# Designing a minibinder against FliW

The target is the flagellar assembly factor FliW from Actinomycetota, possibly represented here by a single domain. The binding site spans several strands, the loops around them and a helical stretch near the C-terminus.

Target sequence: MSDNDGIAMDTDLPPDHRGAVMELPDGIPGLTTETRFVLSSVAPDAPEDSLFQLLTCLDDDTSLVVTQPWNFFADYAPDIDDGELEQLGITSPEDLVLFCPVTLDSQAGCVYVNLLGPFVVNGQSMVGRQVVLTDRDWPVRARVDLSAL

Starting minibinder, 86 residues: MKKMNLNILGPFVIRDEDDNIIFSFTIIMENGTELLGEAIFSKDDGKDFDVDAYLVYENGDLEYVELTDEEYSDIKEFLSYIFYPR

Computed backbone of the complex, before any changes:
């Protein structure tokens, strides 16, 4: 996968409608074994091109902050194992959706982006997994200073 | 960027109520006290939010905690970078 294309997800549904359900059969390792999620705006009326989004568990409304890593790391070039892509049925760049978990650090005034552990989702089936990249030693806690935005 | 003495921890828990959308999170105070934080968005004005904080007792009761002006401002500024990054 060499494309840096952002894939827009439909997260602008009214409150009484849900966005497309994303299935993560392995859950989010270390956080939950629940498997049904929606990707949504980080805040009400946030623009579609916001730097952050929420990955929300449908079973308990718990939300993880995520980002498309190229928002902050233009040189990010993950090499996703062919076996992972095959298992997800991802055969072309148009089907690839990728985003990374974000951790907040208000005391340091920053966030950390997990570049090693992206979520990789087939944009047609909406089935995905959090994968651990093995091609390089990508940082788990890539720092983004909020004052620099 | 101003460093704050409070630590804001996720994950967020989102509640969609009649008049509001509420994001719950954890606040760790400088002295280690854990508070329930809420960012409250009015459905009439979804671009601005208020911040409340509570002590949570073992029986489930909530006690409102009045944040100082500095604490309120720091929390709101940090969350604004997340919700509406510039």
């Amino acid at each position: 996968m060499s494309d840096n294309d952002g894939i827009a997800m439909d997260t602008d549904l009214p409150p009484d409608h849900r966005g497309a359900v994303m299935e993560l059969p392995d859950g989010i390792p270390g956080l939950t074994t629940e498997t049904r999620f929606v990707l949504s705006s980080v805040a009400p009326d946030a623009p579609e091109d916001s730097l952050f989004q929420l990955l929300t568990c449908l079973d308990d409304d718990t939300s993880l902050v995520v980002t498309q890593p190229w928002n902050f790391f233009a040189d990010y070039a993950p090499d996703i194992d062919d076996g992972e892509l095959e298992q997800l049925g991802i055969t072309s760049p148009e089907d690839l959706v990728l985003f990374c978990p974000v951790t907040l650090d208000s005391q340091a005034g920053c966030v950390y982006v997990n570049l090693l552990g992206p979520f990789v989702v087939n944009g047609q089936s909406m089935v995905g997994r959090q994968v651990v990249l093995t091609d390089r030693d990508w940082p788990v806690r890539a720092r983004v200073d909020l004052s620099a935005l | 960027m101003k460093k704050m003495n409070l630590n804001i921890l996720g994950p967020f828990v989102i509640r969609d109520e009649d008049d509001n959308i509420i994001f719950s999170f954890t606040i760790i105070m400088e002295n280690g006290t854990e508070l329930l934080g809420e960012a409250i968005f009015s459905k009439d004005d979804g671009k601005d939010f208020d911040v409340d904080a509570y002590l949570v007792y073992e029986n489930g009761d909530l006690e409102y905690v009045e944040l100082t002006d500095e604490e309120y401002s720091d929390i709101k500024e940090f969350l604004s970078y997340i919700f509406y990054p510039r």

All structures and outcomes below are computational predictions, not measurements.

At the start, the binder's N-terminal segment runs past target Ser106 and Gln107, while binder Phe12 and Ile14 form backbone hydrogen bonds with target Ser63 and Asp61. The binder's helix lies against target Leu104 and Leu146 and reaches the loop containing Val42, Ala43 and Pro44. Each mutant is built from, and compared with, the best design so far.

1. P11S/F12N is a much poorer predicted binder. In these adjacent binder loop positions, Pro11 rests on target Thr62, and Phe12 packs on target Val65 besides bonding to Ser63. The polar replacements only graze the target, and the pose shifts. Removing an aromatic ring from a nonpolar contact is a plausible cause, although the two edits cannot be separated.

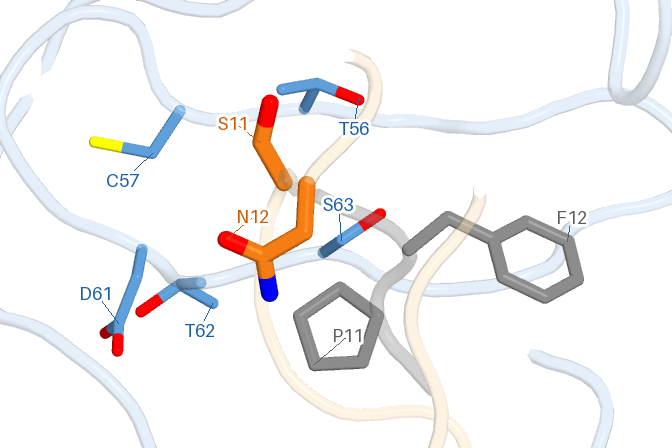
P11S/F12N near target Thr56, Cys57, Asp61, Thr62 and Ser63, with the old binder laid onto the new pose, old side chains in gray, new ones in orange and target residues in blue. These views use one predicted model apiece and draw its polar contacts as dashes; a bond that most other predictions lack is treated as absent in the text.

2. With R86Y, the modelled interface deteriorates sharply. The binder's terminal arginine only brushes target Leu149, and tyrosine makes similarly faint contact with Leu149 and Leu51. These contacts do not explain the loss, though the positive charge may matter near the target's acidic loop.

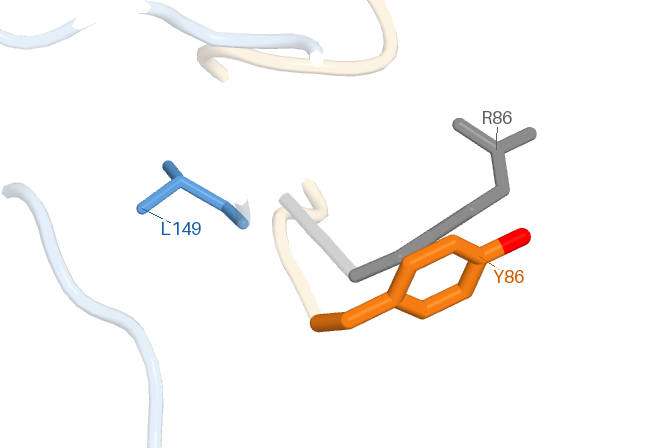
R86Y beside target Leu149.

3. P85A ranks better and is carried forward. Just beyond the binder's helix, Pro85 packs on target Leu51 and Phe52. Alanine keeps the Leu51 contact and adds a backbone hydrogen bond to that residue. Unlike proline, alanine has a backbone NH to donate, which probably explains the gain. Neighboring binder Tyr84 also trades its hydrogen bond to the target Pro44 backbone for one to Asp45.

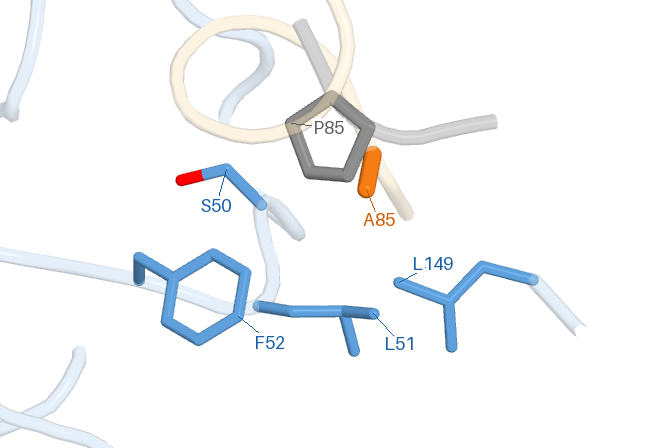
P85A with target Ser50, Leu51, Phe52 and Leu149.

4. I8M/A85I is predicted to be strongly deleterious. In the binder's first strand, Ile8 packs on target Ser106 and hydrogen-bonds to it through the backbone, whereas methionine gives up both interactions and lies on Leu104. Binder Ile85 retains the bond to target Leu51 and adds packing on Phe52 and Leu149. Either the loosened strand or the branched residue at 85 could be responsible.

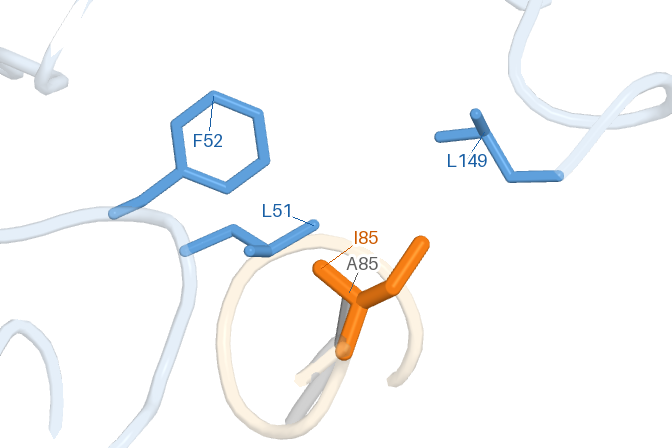
A85I with target Leu51, Phe52 and Leu149.

5. The modelled interaction gets stronger with K3A/Y81K, and both edits are kept. Shortening binder Lys3 removes its packing on target Gln107. In the helix, Lys81 packs on target Leu146 as tyrosine did, something the nonpolar stem of lysine allows. Binder Phe12 and Ile14 also regain their backbone pairing with target Ser63 and Asp61. Neither edit can be credited alone.

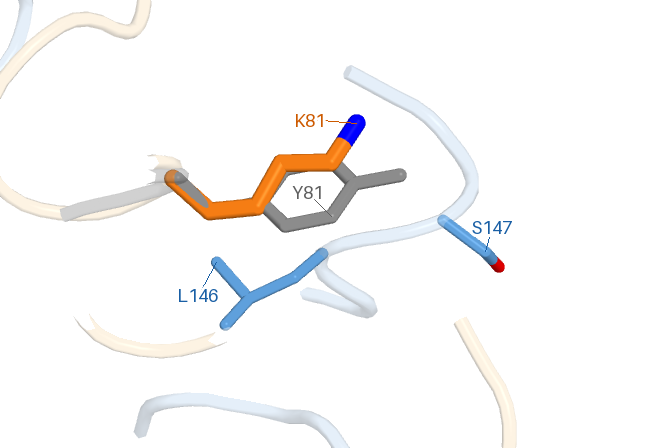
Y81K beside target Leu146 and Ser147.

6. V13I ranks worse. Val13, in the binder's second strand, lies at the fringe of target Asp60, Asp61 and Thr62. The longer isoleucine packs on Asp61, but binder Phe12 loses its backbone pairing with target Ser63, and binder Pro11 leaves target Thr62. Extra hydrocarbon against an aspartate seems a poor exchange for that alignment.

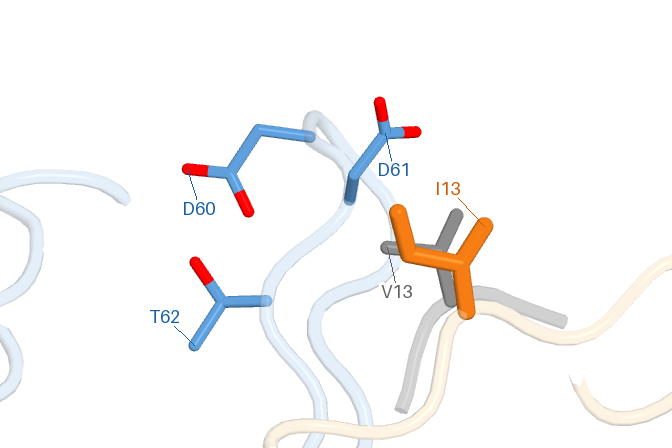
V13I with target Asp60, Asp61 and Thr62.

7. F83K makes the modelled interaction far weaker. From the binder's helix, Phe83 covers target Val42 and Ala43, while lysine reaches only Ala43. The backbone pairing with target Ser63 and Asp61 is also lost. This nonpolar patch probably suits a broad ring better than a flexible, charged chain.

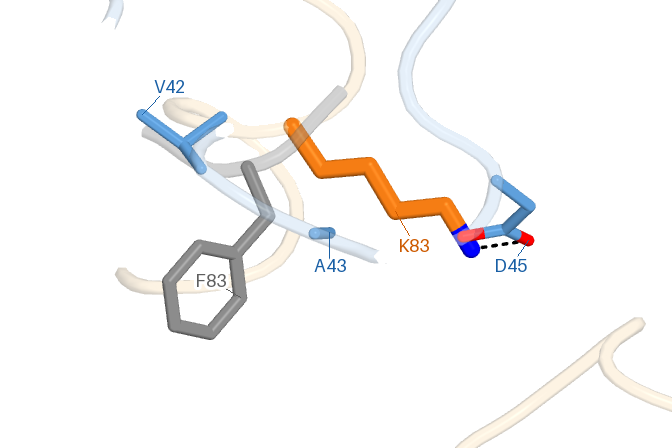
F83K with target Val42, Ala43 and Asp45.

8. F12L ranks far worse. Leucine still offers a backbone hydrogen bond to target Ser63 but loses the packing on Val65, and binder Ile14 no longer pairs with target Asp61. Together with the first mutant, this suggests that position 12 needs the reach and flat face of phenylalanine, and that hydrophobicity alone is insufficient.

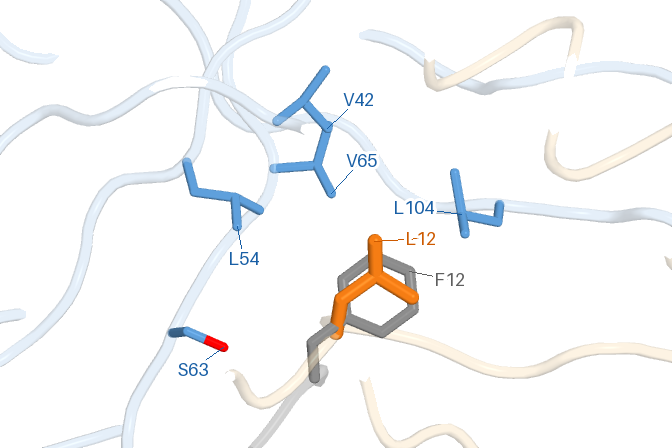
F12L among target Val42, Leu54, Ser63, Val65 and Leu104.

9. I21W/I82V is a poorer predicted binder. In the binder's third strand, Trp21 keeps the contact with target Pro44 and extends to target Pro14. In the helix, Ile82 bridges target Phe52, Leu104 and Leu146, whereas valine retains only Leu104. Underfilling this hydrophobic cluster is a likely cost, but the tryptophan may contribute too.

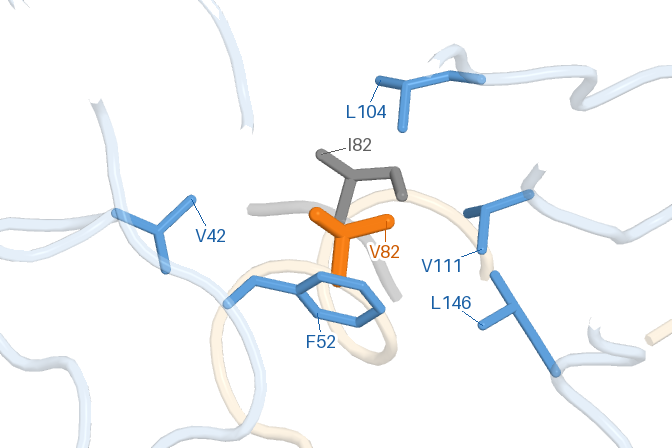
I82V among target Val42, Phe52, Leu104, Val111 and Leu146.

10. The modelled interface deteriorates greatly with I14Y/A85G. Binder Ile14 pairs with the backbone of target Asp61 and packs on Ser63, but tyrosine finds no stable contact. Binder Gly85 preserves the hydrogen bond to target Leu51 yet has no side chain to pack on Leu51 and Leu149. The pose shifts, and either edit could be involved.

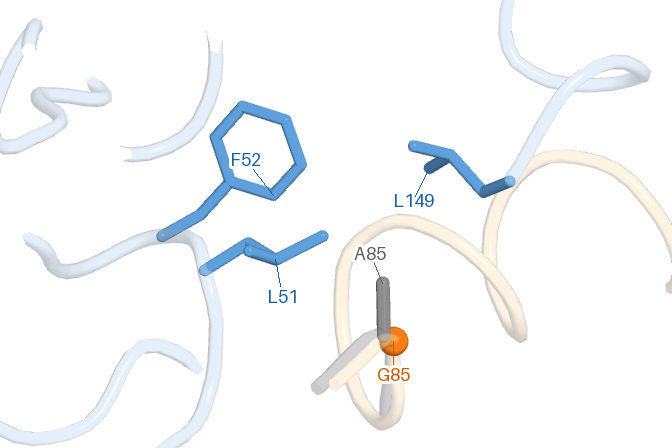
A85G with target Leu51, Phe52 and Leu149.

11. P11N/F23Y is predicted to be beneficial and becomes the best design so far. Binder Asn11 gives up proline's contact with target Thr62 and only skims Ser63. In the third strand, Tyr23 covers target Val42, Ala43, Pro44 and Leu54 just as phenylalanine did. Backbone pairing with target Ser63 and Asp61 lapses, but binder Phe12 keeps a hydrogen bond to Ser63 and gains packing on target Leu54. Replacing the rigid proline may let this loop settle differently.

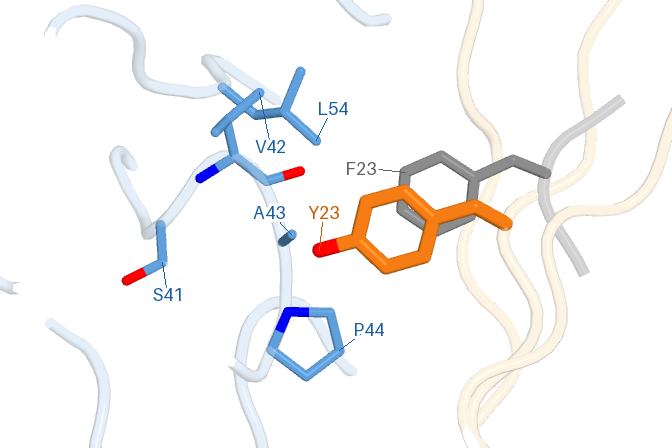
F23Y with target Ser41, Val42, Ala43, Pro44 and Leu54.

12. With A3I/I21L, the modelled interaction gets weaker. Binder Ala3 hardly meets target Gln107, and isoleucine makes no lasting contact. Binder Leu21 packs on target Pro44 as before. The clearer change is in the binder's N-terminal segment, where Asn5 and Ile8 lose backbone hydrogen bonds to target Gln107 and Ser106. The contacts do not show which edit causes this.

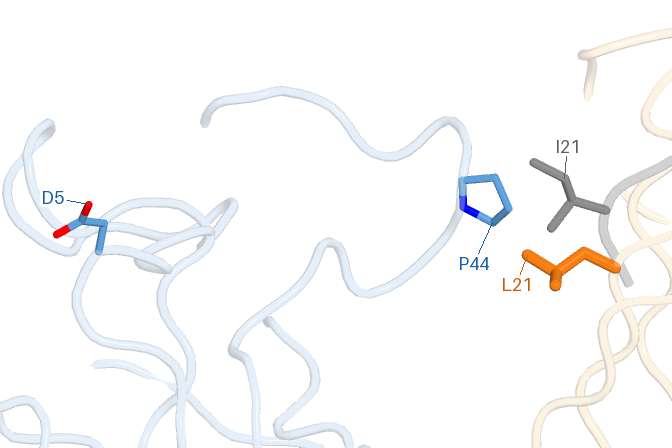
I21L with target Asp5 and Pro44.

13. F78V/A85W is a far poorer predicted binder. In the binder's helix, Phe78 spans target Leu104, Asp105, Ser106 and Leu146, while valine reaches only Leu104 and Ser106. Trp85 has the same partners as alanine despite its bulk, and binder Ile82 loses target Leu146. The helix's reduced hold on that leucine may reflect both edits.

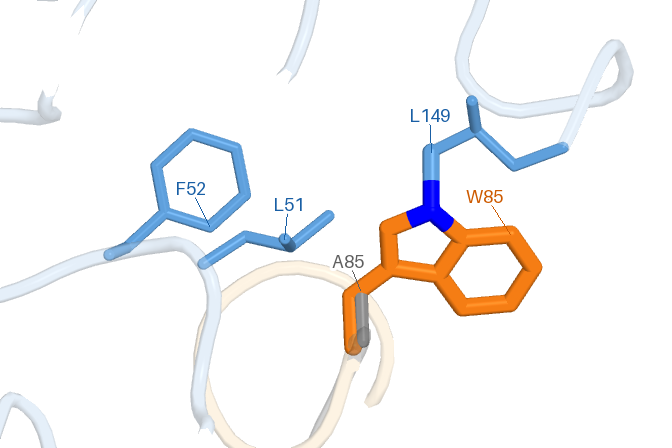
A85W with target Leu51, Phe52 and Leu149.

14. Y23F is predicted to be neutral, so tyrosine stays. Either binder ring packs on target Val42, Ala43, Pro44 and Leu54, and the hydroxyl appears dispensable. Because this reversion leaves Asn11 in place, it points to P11N as the main source of the gain in mutant 11.

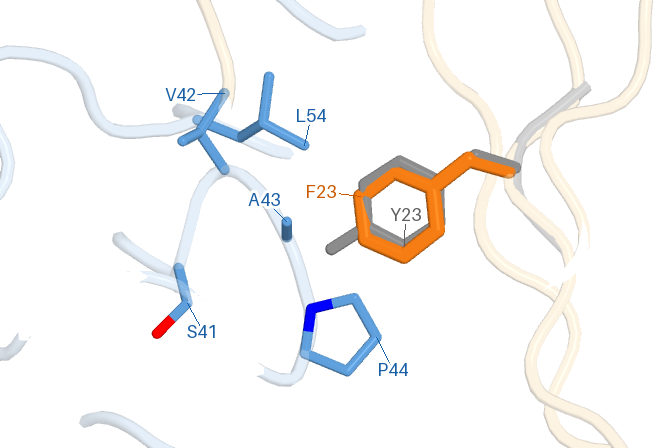
Y23F with target Ser41, Val42, Ala43, Pro44 and Leu54.

15. D16E ranks about the same and is not retained. Neither acid at this position in the binder's second strand holds a contact with the target. Lengthening the side chain while preserving its charge evidently matters little here.

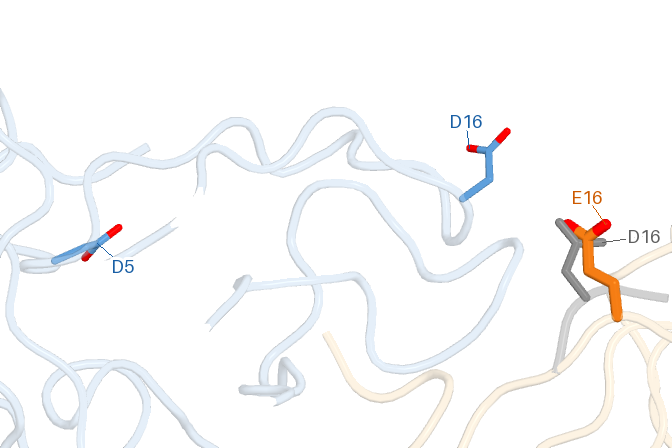
The binder edit D16E with target Asp5 and Asp16.

16. Y23W/F78L makes the modelled interaction much weaker. Binder Trp23 keeps the same target partners as tyrosine. Leu78, however, retains only target Ser106, abandoning Leu104, Asp105 and Leu146, and binder Asn5 and Ile8 lose their backbone hydrogen bonds nearby. The parallel with mutant 13 suggests a need for the ring at 78, although neither mutant isolates it.

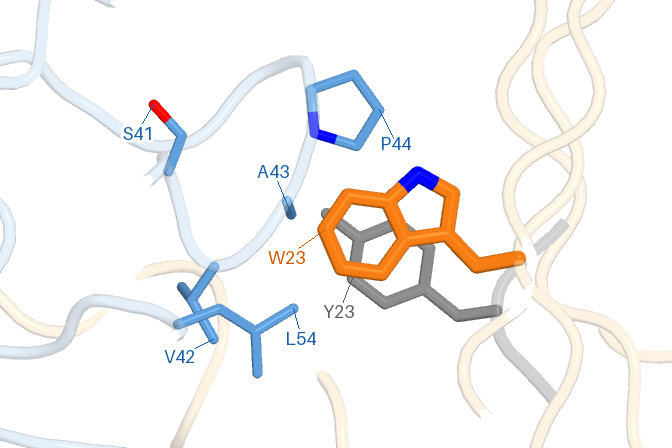
Y23W with target Ser41, Val42, Ala43, Pro44 and Leu54.

17. A85Y is predicted to be deleterious. Like alanine, binder Tyr85 bonds to the backbone of target Leu51 and packs on Leu51 and Leu149. Binder Ile82 again loses target Leu146, as it did with Trp85. A large ring here probably nudges the helix out of place without finding new partners.

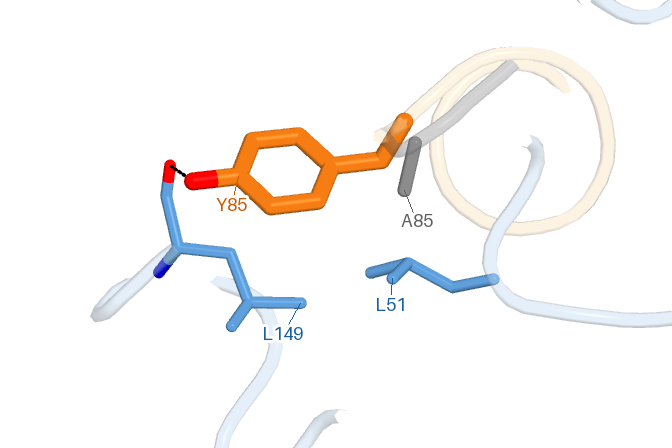
A85Y with target Leu51 and Leu149.

The best design overall is mutant 11, which carries K3A/P11N/F23Y/Y81K/P85A. It ranks far better than the start, and its interface is predicted with confidence.

Final sequence: MKAMNLNILGNFVIRDEDDNIIYSFTIIMENGTELLGEAIFSKDDGKDFDVDAYLVYENGDLEYVELTDEEYSDIKEFLSKIFYAR

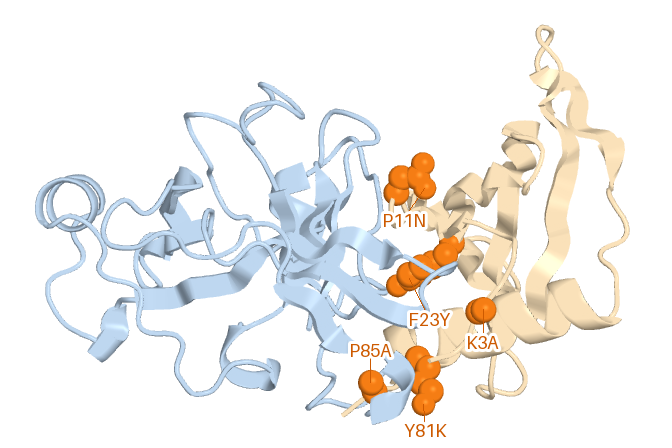
The whole final complex, with the target in pale blue, the binder in pale orange and side chains that differ from the start as orange spheres.

For this target, the predictions favor well-fitted hydrophobic side chains supported by backbone hydrogen bonds. The clearest preferences are for binder Phe12 against target Leu54 and Val65, and binder Phe83 against target Val42 and Ala43. Phenylalanine and tyrosine serve equally well at binder position 23, over target residues 42 to 44 and Leu54. Paired edits also support keeping binder Phe78 and Ile82 against target Leu104 and Leu146.

Binder position 85 does best with alanine, which combines a small side chain with a backbone bond to target Leu51. Asparagine appears preferable to proline at binder position 11, and the N-terminal segment is best left hydrogen-bonded to target Ser106 and Gln107. Polar contacts complete the final model: binder Lys81 bonds to the backbone of target Leu146 and Leu149, binder Tyr84 bonds to target Asp45, and binder Arg86 forms a salt bridge with target Asp49.

The predictions argue against shrinking the hydrophobic anchors, putting a charge at binder position 83, adding bulk at 13 or 85, and exchanging the terminal arginine for tyrosine.